The target was a sulfate permease from Bacillaceae, with this sequence: MKVTSTFDVAVDRRTYFVTGQVFFASVTDLIEAFDLKESAKEVVIDLTHAHVWDDSAVAAIDKIVIKLRENGTVVRLHGLNAPSSHLIDKLAVHKQEGAKLSGH

The binder began as this 91-residue miniprotein: PSLFDQIAAIFDKYVEKLKTATKDEAREIMKDFASELRDLLKGKERYRVIIEEEYDGPYNLNVGFNLYEYEDPYTMKYIGEKKAYVKLKPQ

Predicted structure:
């Protein structure tokens, strides 16, 4: 599992490219690859070449999204394959209607 | 000097700082690089700079920039790039 990033200076947008297998054994490396203290205008997480295998991987992605959004950053996921998107939709807290509480 | 040469000189300055940096320090150094480029590019909106970062293990960092110029609102011409490899300090 590899994470690279680009930063588009003009639009204040960071894009993280996640490549490879994302599962319980790689989630620590995944989280550490992101600068969760960054307050860029926008962050895109590109998962086109990633395979999200389990609920630990979904939880790690969810944590990253929530943490970046706490900085006021607009966060988008891009390039999910159908199996990974389905799992993320079912388990991700940031997309569930019942999770809209204060502090969101 | 050309815009590319100006950006490359700034890049080289920040690469030197990276040679003695930890991972957390490297993140701040790269934000400072982006900020200095933003200031340089004020009034030069037809140019776009993309900064690239890649870790190969916990202490090996590949960094670079790509310079583009807009030919029209949706087409960018590649001008050039520069890359560097640095070994960061352990925490």
């Amino acid at each position: 599992m590899k994470v690279t990033s680009t930063f588009d200076v003009a639009v204040d947008r960071r894009t993280y490219f996640v490549t490879g297998q994302v599962f319980f054994a790689s989630v620590t490396d995944l989280i550490e690859a992101f600068d969760l203290k960054e307050s860029a205008k926008e962050v895109v997480i590109d998962l086109t070449h990633a395979h999200v295998w389990d609920d630990s991987a979904v939880a790690a992605i969810d944590k990253i999204v929530i943490k970046l959004r706490e900085n006021g950053t607009v966060v988008r996921l891009h390039g999910l394959n159908a199996p990974s998107s389905h799992l993320i939709d079912k388990l991700a807290v940031h997309k569930q209607e019942g999770a809209k509480l204060s502090g969101h | 000097p050309s815009l590319f040469d100006q950006i490359a000189a700034i890049f080289d300055k920040y690469v030197e700082k990276l040679k003695t940096a930890t991972k957390d320090e490297a993140r701040e150094i790269m934000k400072d690089f982006a900020s200095e480029l933003r200031d340089l590019l004020k009034g030069k909106e037809r140019y776009r700079v993309i900064i690239e970062e890649e870790y190969d293990g916990p202490y090996n960092l590949n960094v670079g920039f790509n310079l583009y110029e807009y030919e029209d609102p949706y087409t960018m011409k590649y001008i050039g790039e520069k890359k560097a490899y640095v070994k960061l300090k352990p925490q």

All structures and all effects of sequence changes described here were computed predictions, not measurements.

The first mutant changed binder arginine 48 to tryptophan, on the first strand, where the arginine lay against target Ala10. Following this substitution, the binder was predicted to hold the target less tightly, so the starting sequence remained the working design, the one to beat. The tryptophan rested on target Asp8 and hydrogen-bonded to it, while binder Arg27 lost its hydrogen bond to the backbone of target Phe34. The new contacts apparently did not make up for losing a flexible, positive side chain.

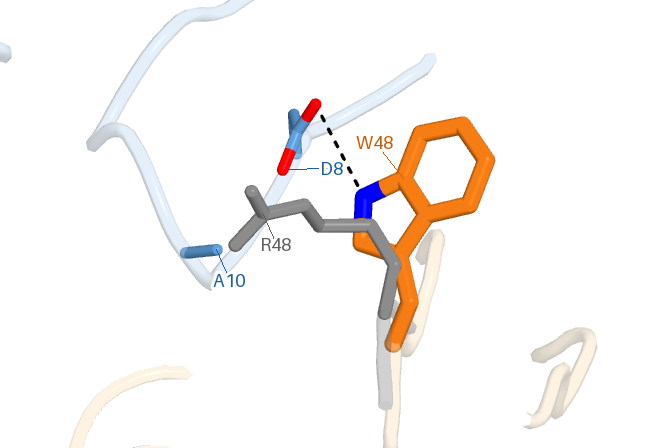
Binder arginine 48 to tryptophan beside target Asp8 and Ala10, with the old side chain in gray, the new one in orange and target residues in blue. Here and below, any dashes link polar atoms that lie close in one sampled model; a bond that most other predictions lack is treated as absent in the text.

On the binder's second helix, lysine 31 to glutamate reversed the charge of a residue that formed a salt bridge with target Asp35 and leaned on Glu38. With glutamate in place, the modelled binder roughly matched the working design, and the substitution was not kept. Glu31 still touched target Glu38, close to the negative charges of both acids, and binder Leu37 gained contact with target Val9. That extra packing may have offset the repulsion.

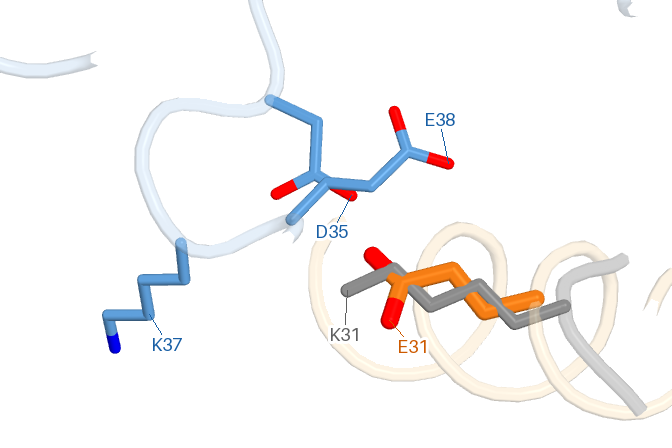
Binder lysine 31 to glutamate, with target Asp35, Lys37 and Glu38.

Glutamate 53 to arginine altered a binder strand residue that paired its backbone with target Ser5 and its charge with target Arg14. According to the model, this decreased binding, and the glutamate stayed. The backbone hydrogen bond survived, but the salt bridge gave way to neighbouring positive charges, the likeliest cause. Elsewhere, binder Leu37 picked up target Val9, and binder Arg27 let go of the target's Phe34 backbone.

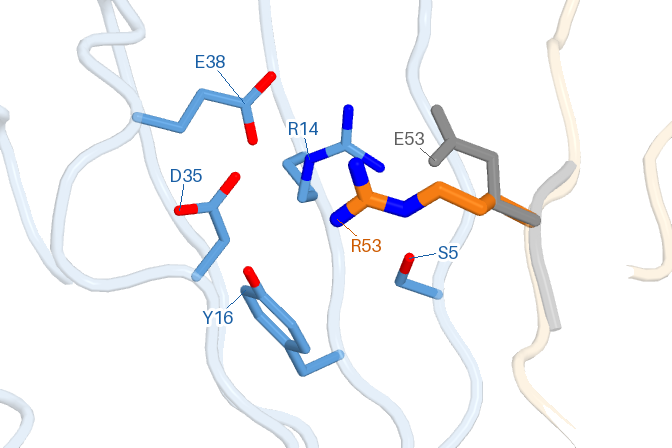
Binder glutamate 53 to arginine, with the old binder superposed on the new pose, among target Ser5, Arg14, Tyr16, Asp35 and Glu38.

Binder lysine 31 to aspartate again put an acid in place of the partner of target Asp35. This was expected to weaken binding greatly and was dropped. The mutant could not be placed on the target with confidence. Aspartate is shorter than glutamate and less comfortable in a helix, so it may have been less able both to turn away from the target's acids and to support the fold.

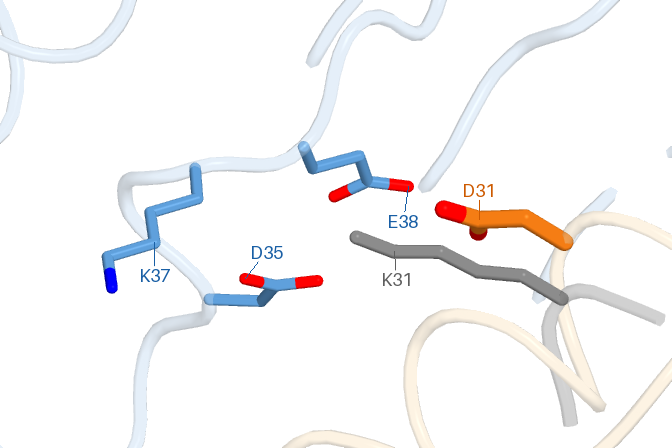
Binder lysine 31 to aspartate, with target Asp35, Lys37 and Glu38.

Glutamate 54 to lysine changed a binder strand residue that lay against target Lys2 and Thr4 and made a salt bridge with the former. Compared with the working design, it gave about equal predicted binding and was not adopted. Lys54 kept only the contact with target Thr4, which suggested that the salt bridge had contributed little.

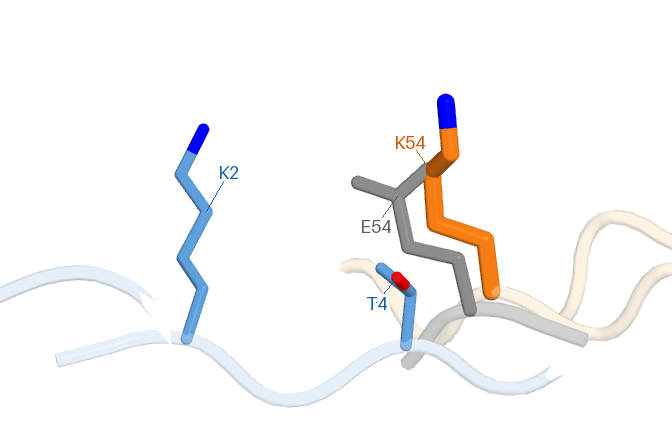
Binder glutamate 54 to lysine, next to target Lys2 and Thr4.

Arginine 48 to methionine returned to the binder position beside target Ala10. After this substitution, the binder was predicted to bind far less tightly, and arginine was retained. No reliable arrangement of the complex emerged. Methionine is long and flexible but uncharged, so the positive tip of arginine, in the neighbourhood of target Asp8, may have mattered more than its length.

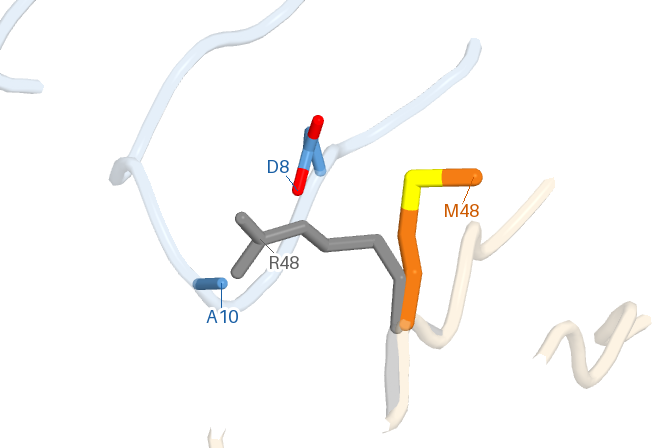
Binder arginine 48 to methionine, superposed on the earlier design's pose, with target Asp8 and Ala10.

Binder glutamate 53 to histidine replaced the acid that paired with target Arg14. Carrying histidine, the binder appeared in the prediction to fall far short of the working design, and it was set aside. Its position on the target was too uncertain for contacts to be read. A mostly neutral ring was presumably a poor stand-in for a carboxylate facing arginine.

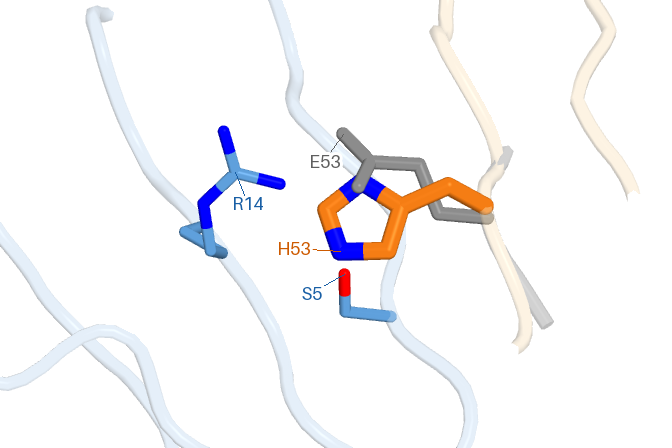
Binder glutamate 53 to histidine, with target Ser5 and Arg14.

Arginine 38 to glutamate fell on the binder's second helix, where the arginine only grazed target Phe7, Val9 and Asp12. The model indicated decreased binding, so the working design stood. There was no trustworthy pose to inspect, but an acid near target Asp12 could have turned a loose attraction into repulsion, since charges interact without close packing.

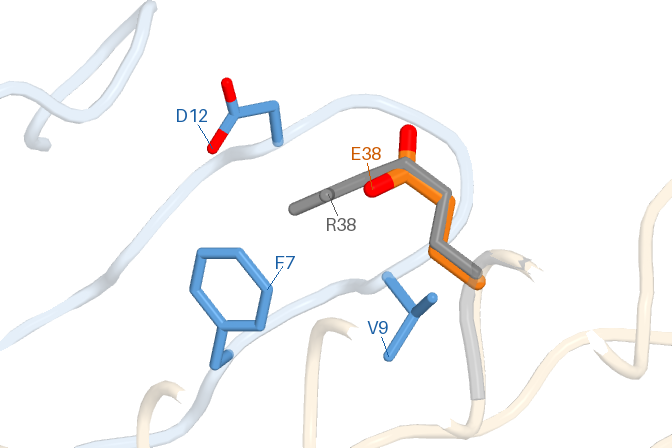
Binder arginine 38 to glutamate, near target Phe7, Val9 and Asp12.

Binder glutamate 54 to proline revisited the strand position against target Lys2 and Thr4. It was expected to weaken binding severely and was discarded. The model found no convincing way to seat this mutant. Because lysine had been tolerated, the backbone was a likelier culprit than the lost charge: proline lacks an amide hydrogen and restricts the chain, here right beside the pairing with target Ser5.

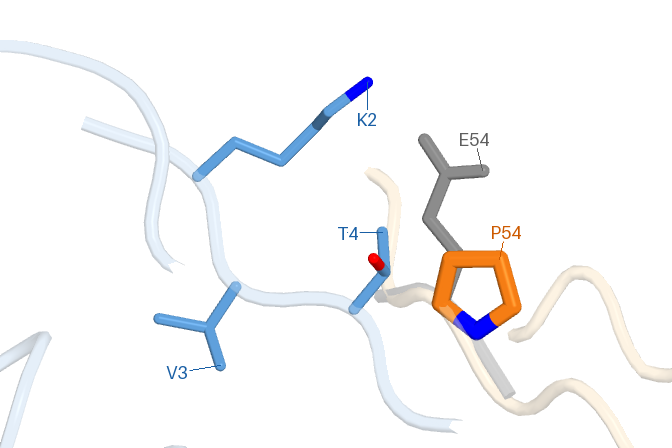
Binder glutamate 54 to proline, superposed on the earlier design's pose, with target Lys2, Val3 and Thr4.

Alanine 34 to glycine removed a methyl group on the binder's second helix that sat against target Phe7. Set against the working design, it produced much the same computed binding, and alanine was kept. Gly34 no longer packed against the ring and merely brushed target Val9, so that small contact seemed dispensable.

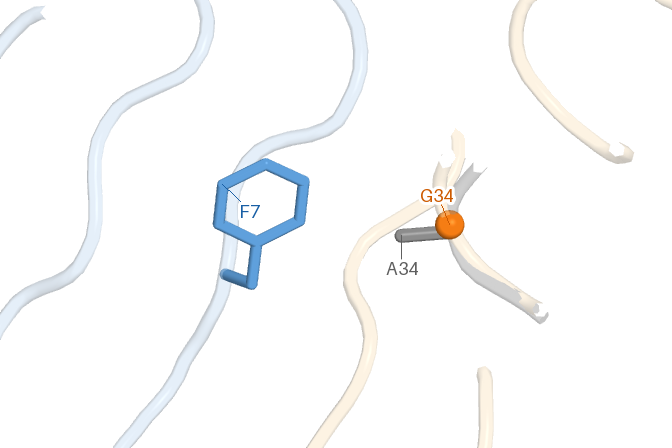
Binder alanine 34 to glycine, beside target Phe7.

Valine 49 to tryptophan enlarged a binder strand residue that both packed against target Val9 and shared a backbone hydrogen bond with it. Following the substitution, the binder was predicted to bind much more loosely, and it went no further. The complex had no well-defined pose. The indole was probably too bulky for a spot where the strands had to lie close together.

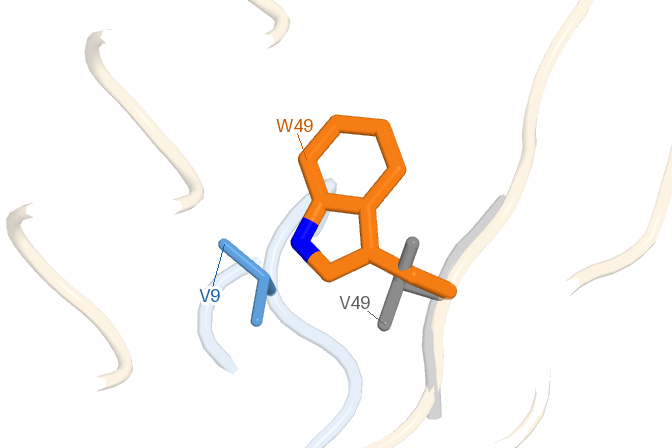
Binder valine 49 to tryptophan, beside target Val9.

Tyrosine 74 to aspartate lay in a binder loop, at a position with no consistent contact with the target. With aspartate there, the binder was predicted to outbind the working design, and this mutant took its place. Asp74 made no lasting contact either, and binder Arg27 lost its hydrogen bond to the backbone of target Phe34. The contacts did not explain the gain.

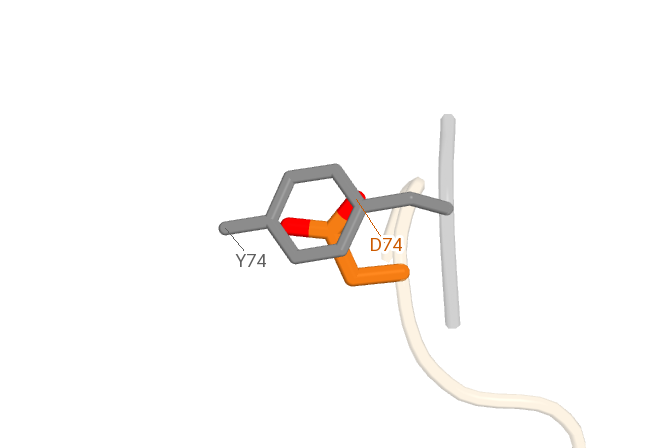
Binder tyrosine 74 to aspartate, with no target residue close enough to show.

On this new background, binder lysine 31 to tyrosine replaced the side chain bridging to target Asp35. In the model, binding fell sharply, and lysine stayed. Tyr31 hydrogen-bonded to target Ser39 instead, while binder Arg27 lost a hydrogen bond it had by then formed with the backbone of target Ala33. Since glutamate had been tolerated earlier, the missing salt bridge was unlikely to be the whole story; a long, flexible side chain may have fitted better than a rigid ring.

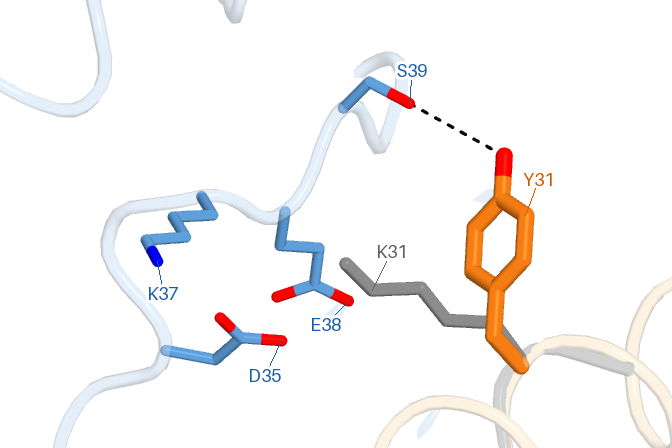
Binder lysine 31 to tyrosine, with target Asp35, Lys37, Glu38 and Ser39.

Binder glutamate 53 to tryptophan put an aromatic residue where the acid had engaged target Ser5 and Arg14. It was expected to weaken binding substantially and was not carried on. The mutant could not be positioned reliably. Like arginine and histidine, tryptophan offered target Arg14 no negative charge, which strengthened the case that this salt bridge mattered.

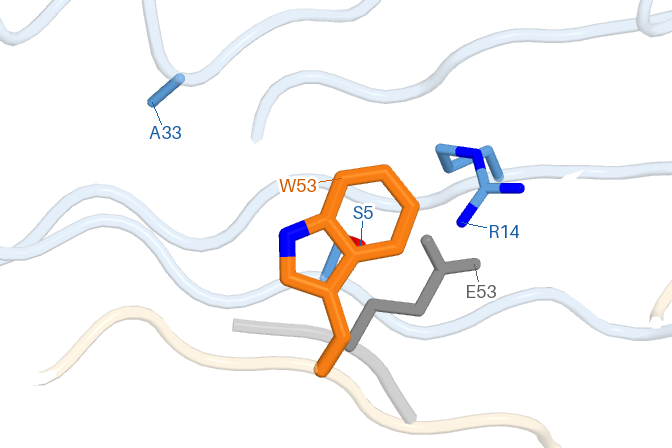
Binder glutamate 53 to tryptophan, with target Ser5, Arg14 and Ala33.

Aspartate 24 to serine changed a residue early in the binder's second helix that had no persistent target contact. Relative to the working design, it gave looser predicted binding and was rejected. Ser24 did not engage the target either, and binder Glu54 gained packing against target Lys2, so the contacts left the loss unexplained.

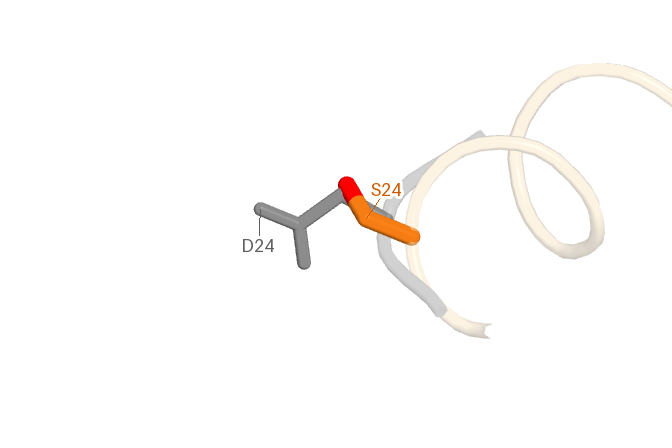
Binder aspartate 24 to serine, with no target residue near enough to draw.

Binder valine 49 to proline altered the residue that met target Val9 through both backbone and side chain. After this substitution, the binder was predicted to bind more tightly, and Pro49 joined Asp74 in the working design. The proline preserved the packing and the backbone hydrogen bond, though binder Arg27 lost its bond to the target's Ala33 backbone. Proline can still accept a hydrogen bond through its carbonyl, and its compact ring may have held the strand in a shape ready for pairing.

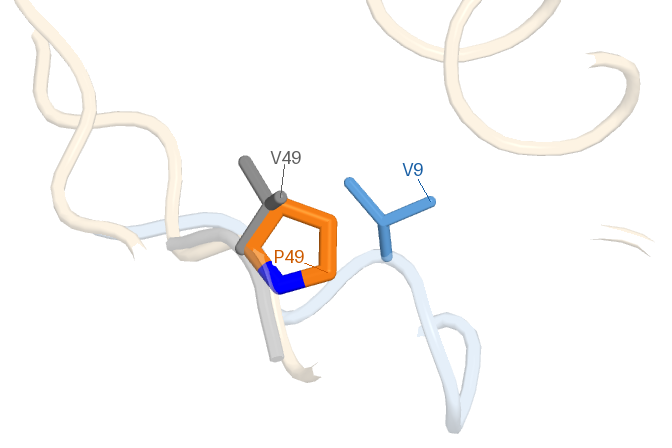
Binder valine 49 to proline, beside target Val9.

Next door, binder arginine 48 to valine removed a side chain that now formed a salt bridge with target Asp8, while lying near the like charge of target Arg13. With valine in place, the modelled binder badly underperformed the working design, which stayed as it was. Val48 scarcely reached target Asp8, although binder Glu54 gained packing on target Lys2. Losing the salt bridge probably outweighed any relief from repulsion.

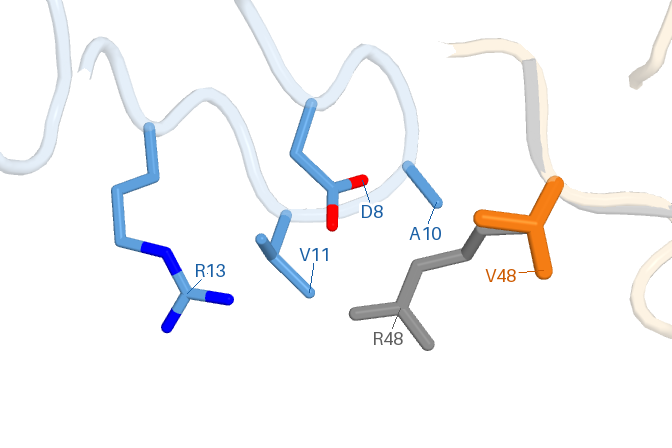
Binder arginine 48 to valine, with target Asp8, Ala10, Val11 and Arg13.

Binder arginine 48 to isoleucine exchanged the same partner of target Asp8 for a slightly larger branched side chain. The model again pointed to a large decrease in binding, and arginine remained. No dependable pose was obtained. Isoleucine and valine both favour strands, but that evidently could not replace the reach and charge of arginine.

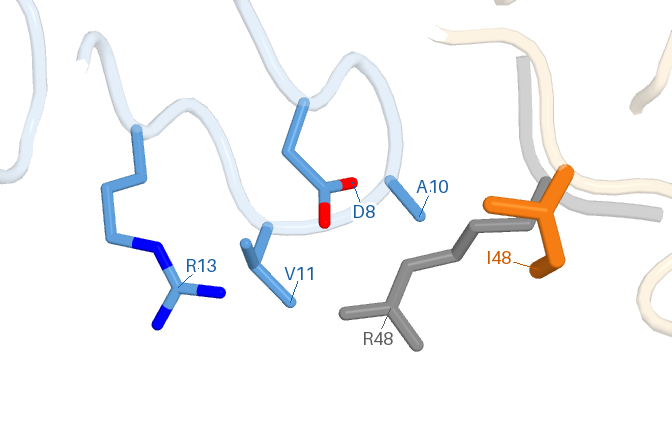
Binder arginine 48 to isoleucine, with target Asp8, Ala10, Val11 and Arg13.

Leucine 18 to serine lay in the binder's first helix, where the leucine had no stable contact with the target. It was expected to improve binding and was taken into the working design. Ser18 had no such contact either, but binder Arg27 regained its hydrogen bond to the backbone of target Ala33, and binder Glu54 lost its salt bridge with target Lys2. A shift in helix packing might have reached the interface, though the contacts did not establish a cause.

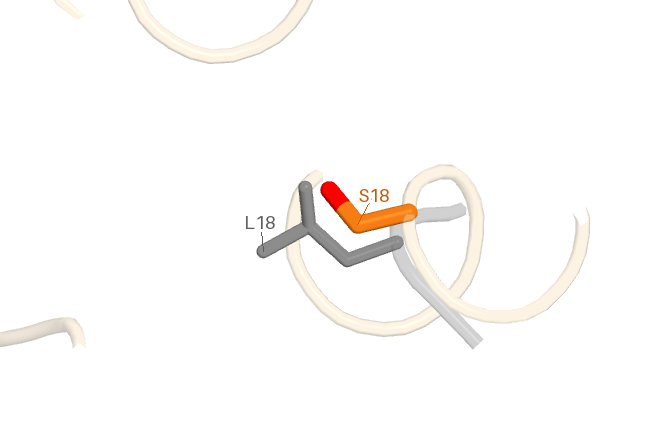
Binder leucine 18 to serine, with no target residue close enough to appear.

That mutant was the best design overall, combining tyrosine 74 to aspartate, valine 49 to proline and leucine 18 to serine. It was predicted to bind far better than the starting design, in a confidently modelled complex, and had this sequence: PSLFDQIAAIFDKYVEKSKTATKDEAREIMKDFASELRDLLKGKERYRPIIEEEYDGPYNLNVGFNLYEYEDPDTMKYIGEKKAYVKLKPQ

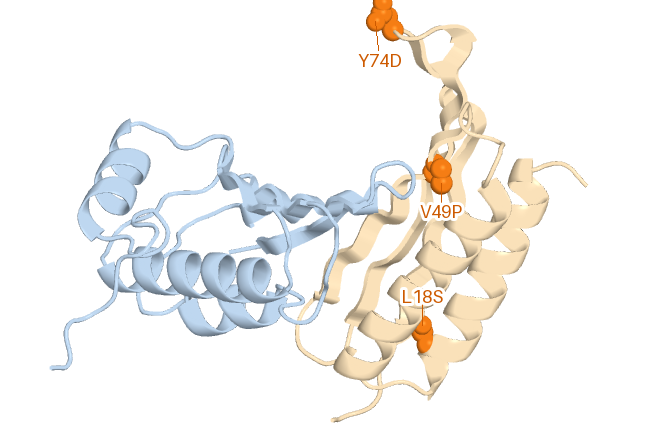
The whole final complex, with the target in pale blue, the binder in pale orange and side chains that differ from the start as orange spheres.

Taken together, the predictions favoured a binder that laid a strand along the target's, with the backbones of binder Pro49, Ile51 and Glu53 bonded to target Val9, Phe7 and Ser5. Binder Ala34, Leu37, Pro49 and Ile51 covered the hydrophobic patch at target Phe7 and Val9, while binder Ile50 rested on target Thr6 and Asp8. From the second helix, binder Lys23 and Arg27 hydrogen-bonded to the target backbone around Glu32 and Ala33.

Around that core, the predictions preferred complementary charges on the binder: arginine at 48 for target Asp8, glutamate at 53 for target Arg14, and arginine at 38 for target Asp12. Binder position 31 suited a long, flexible residue such as lysine facing target Asp35, and position 49 a compact one, with proline the best tried. The charge at 54 and the methyl at 34 seemed to matter little. The predictions argued against hydrophobic replacements at 48, loss of the acid at 53, glutamate at 38, aspartate or tyrosine at 31, a bulky ring at 49 and proline at 54. Outside the direct contacts, they favoured serine at 18 and aspartate at 24 and 74, for reasons the interface did not reveal.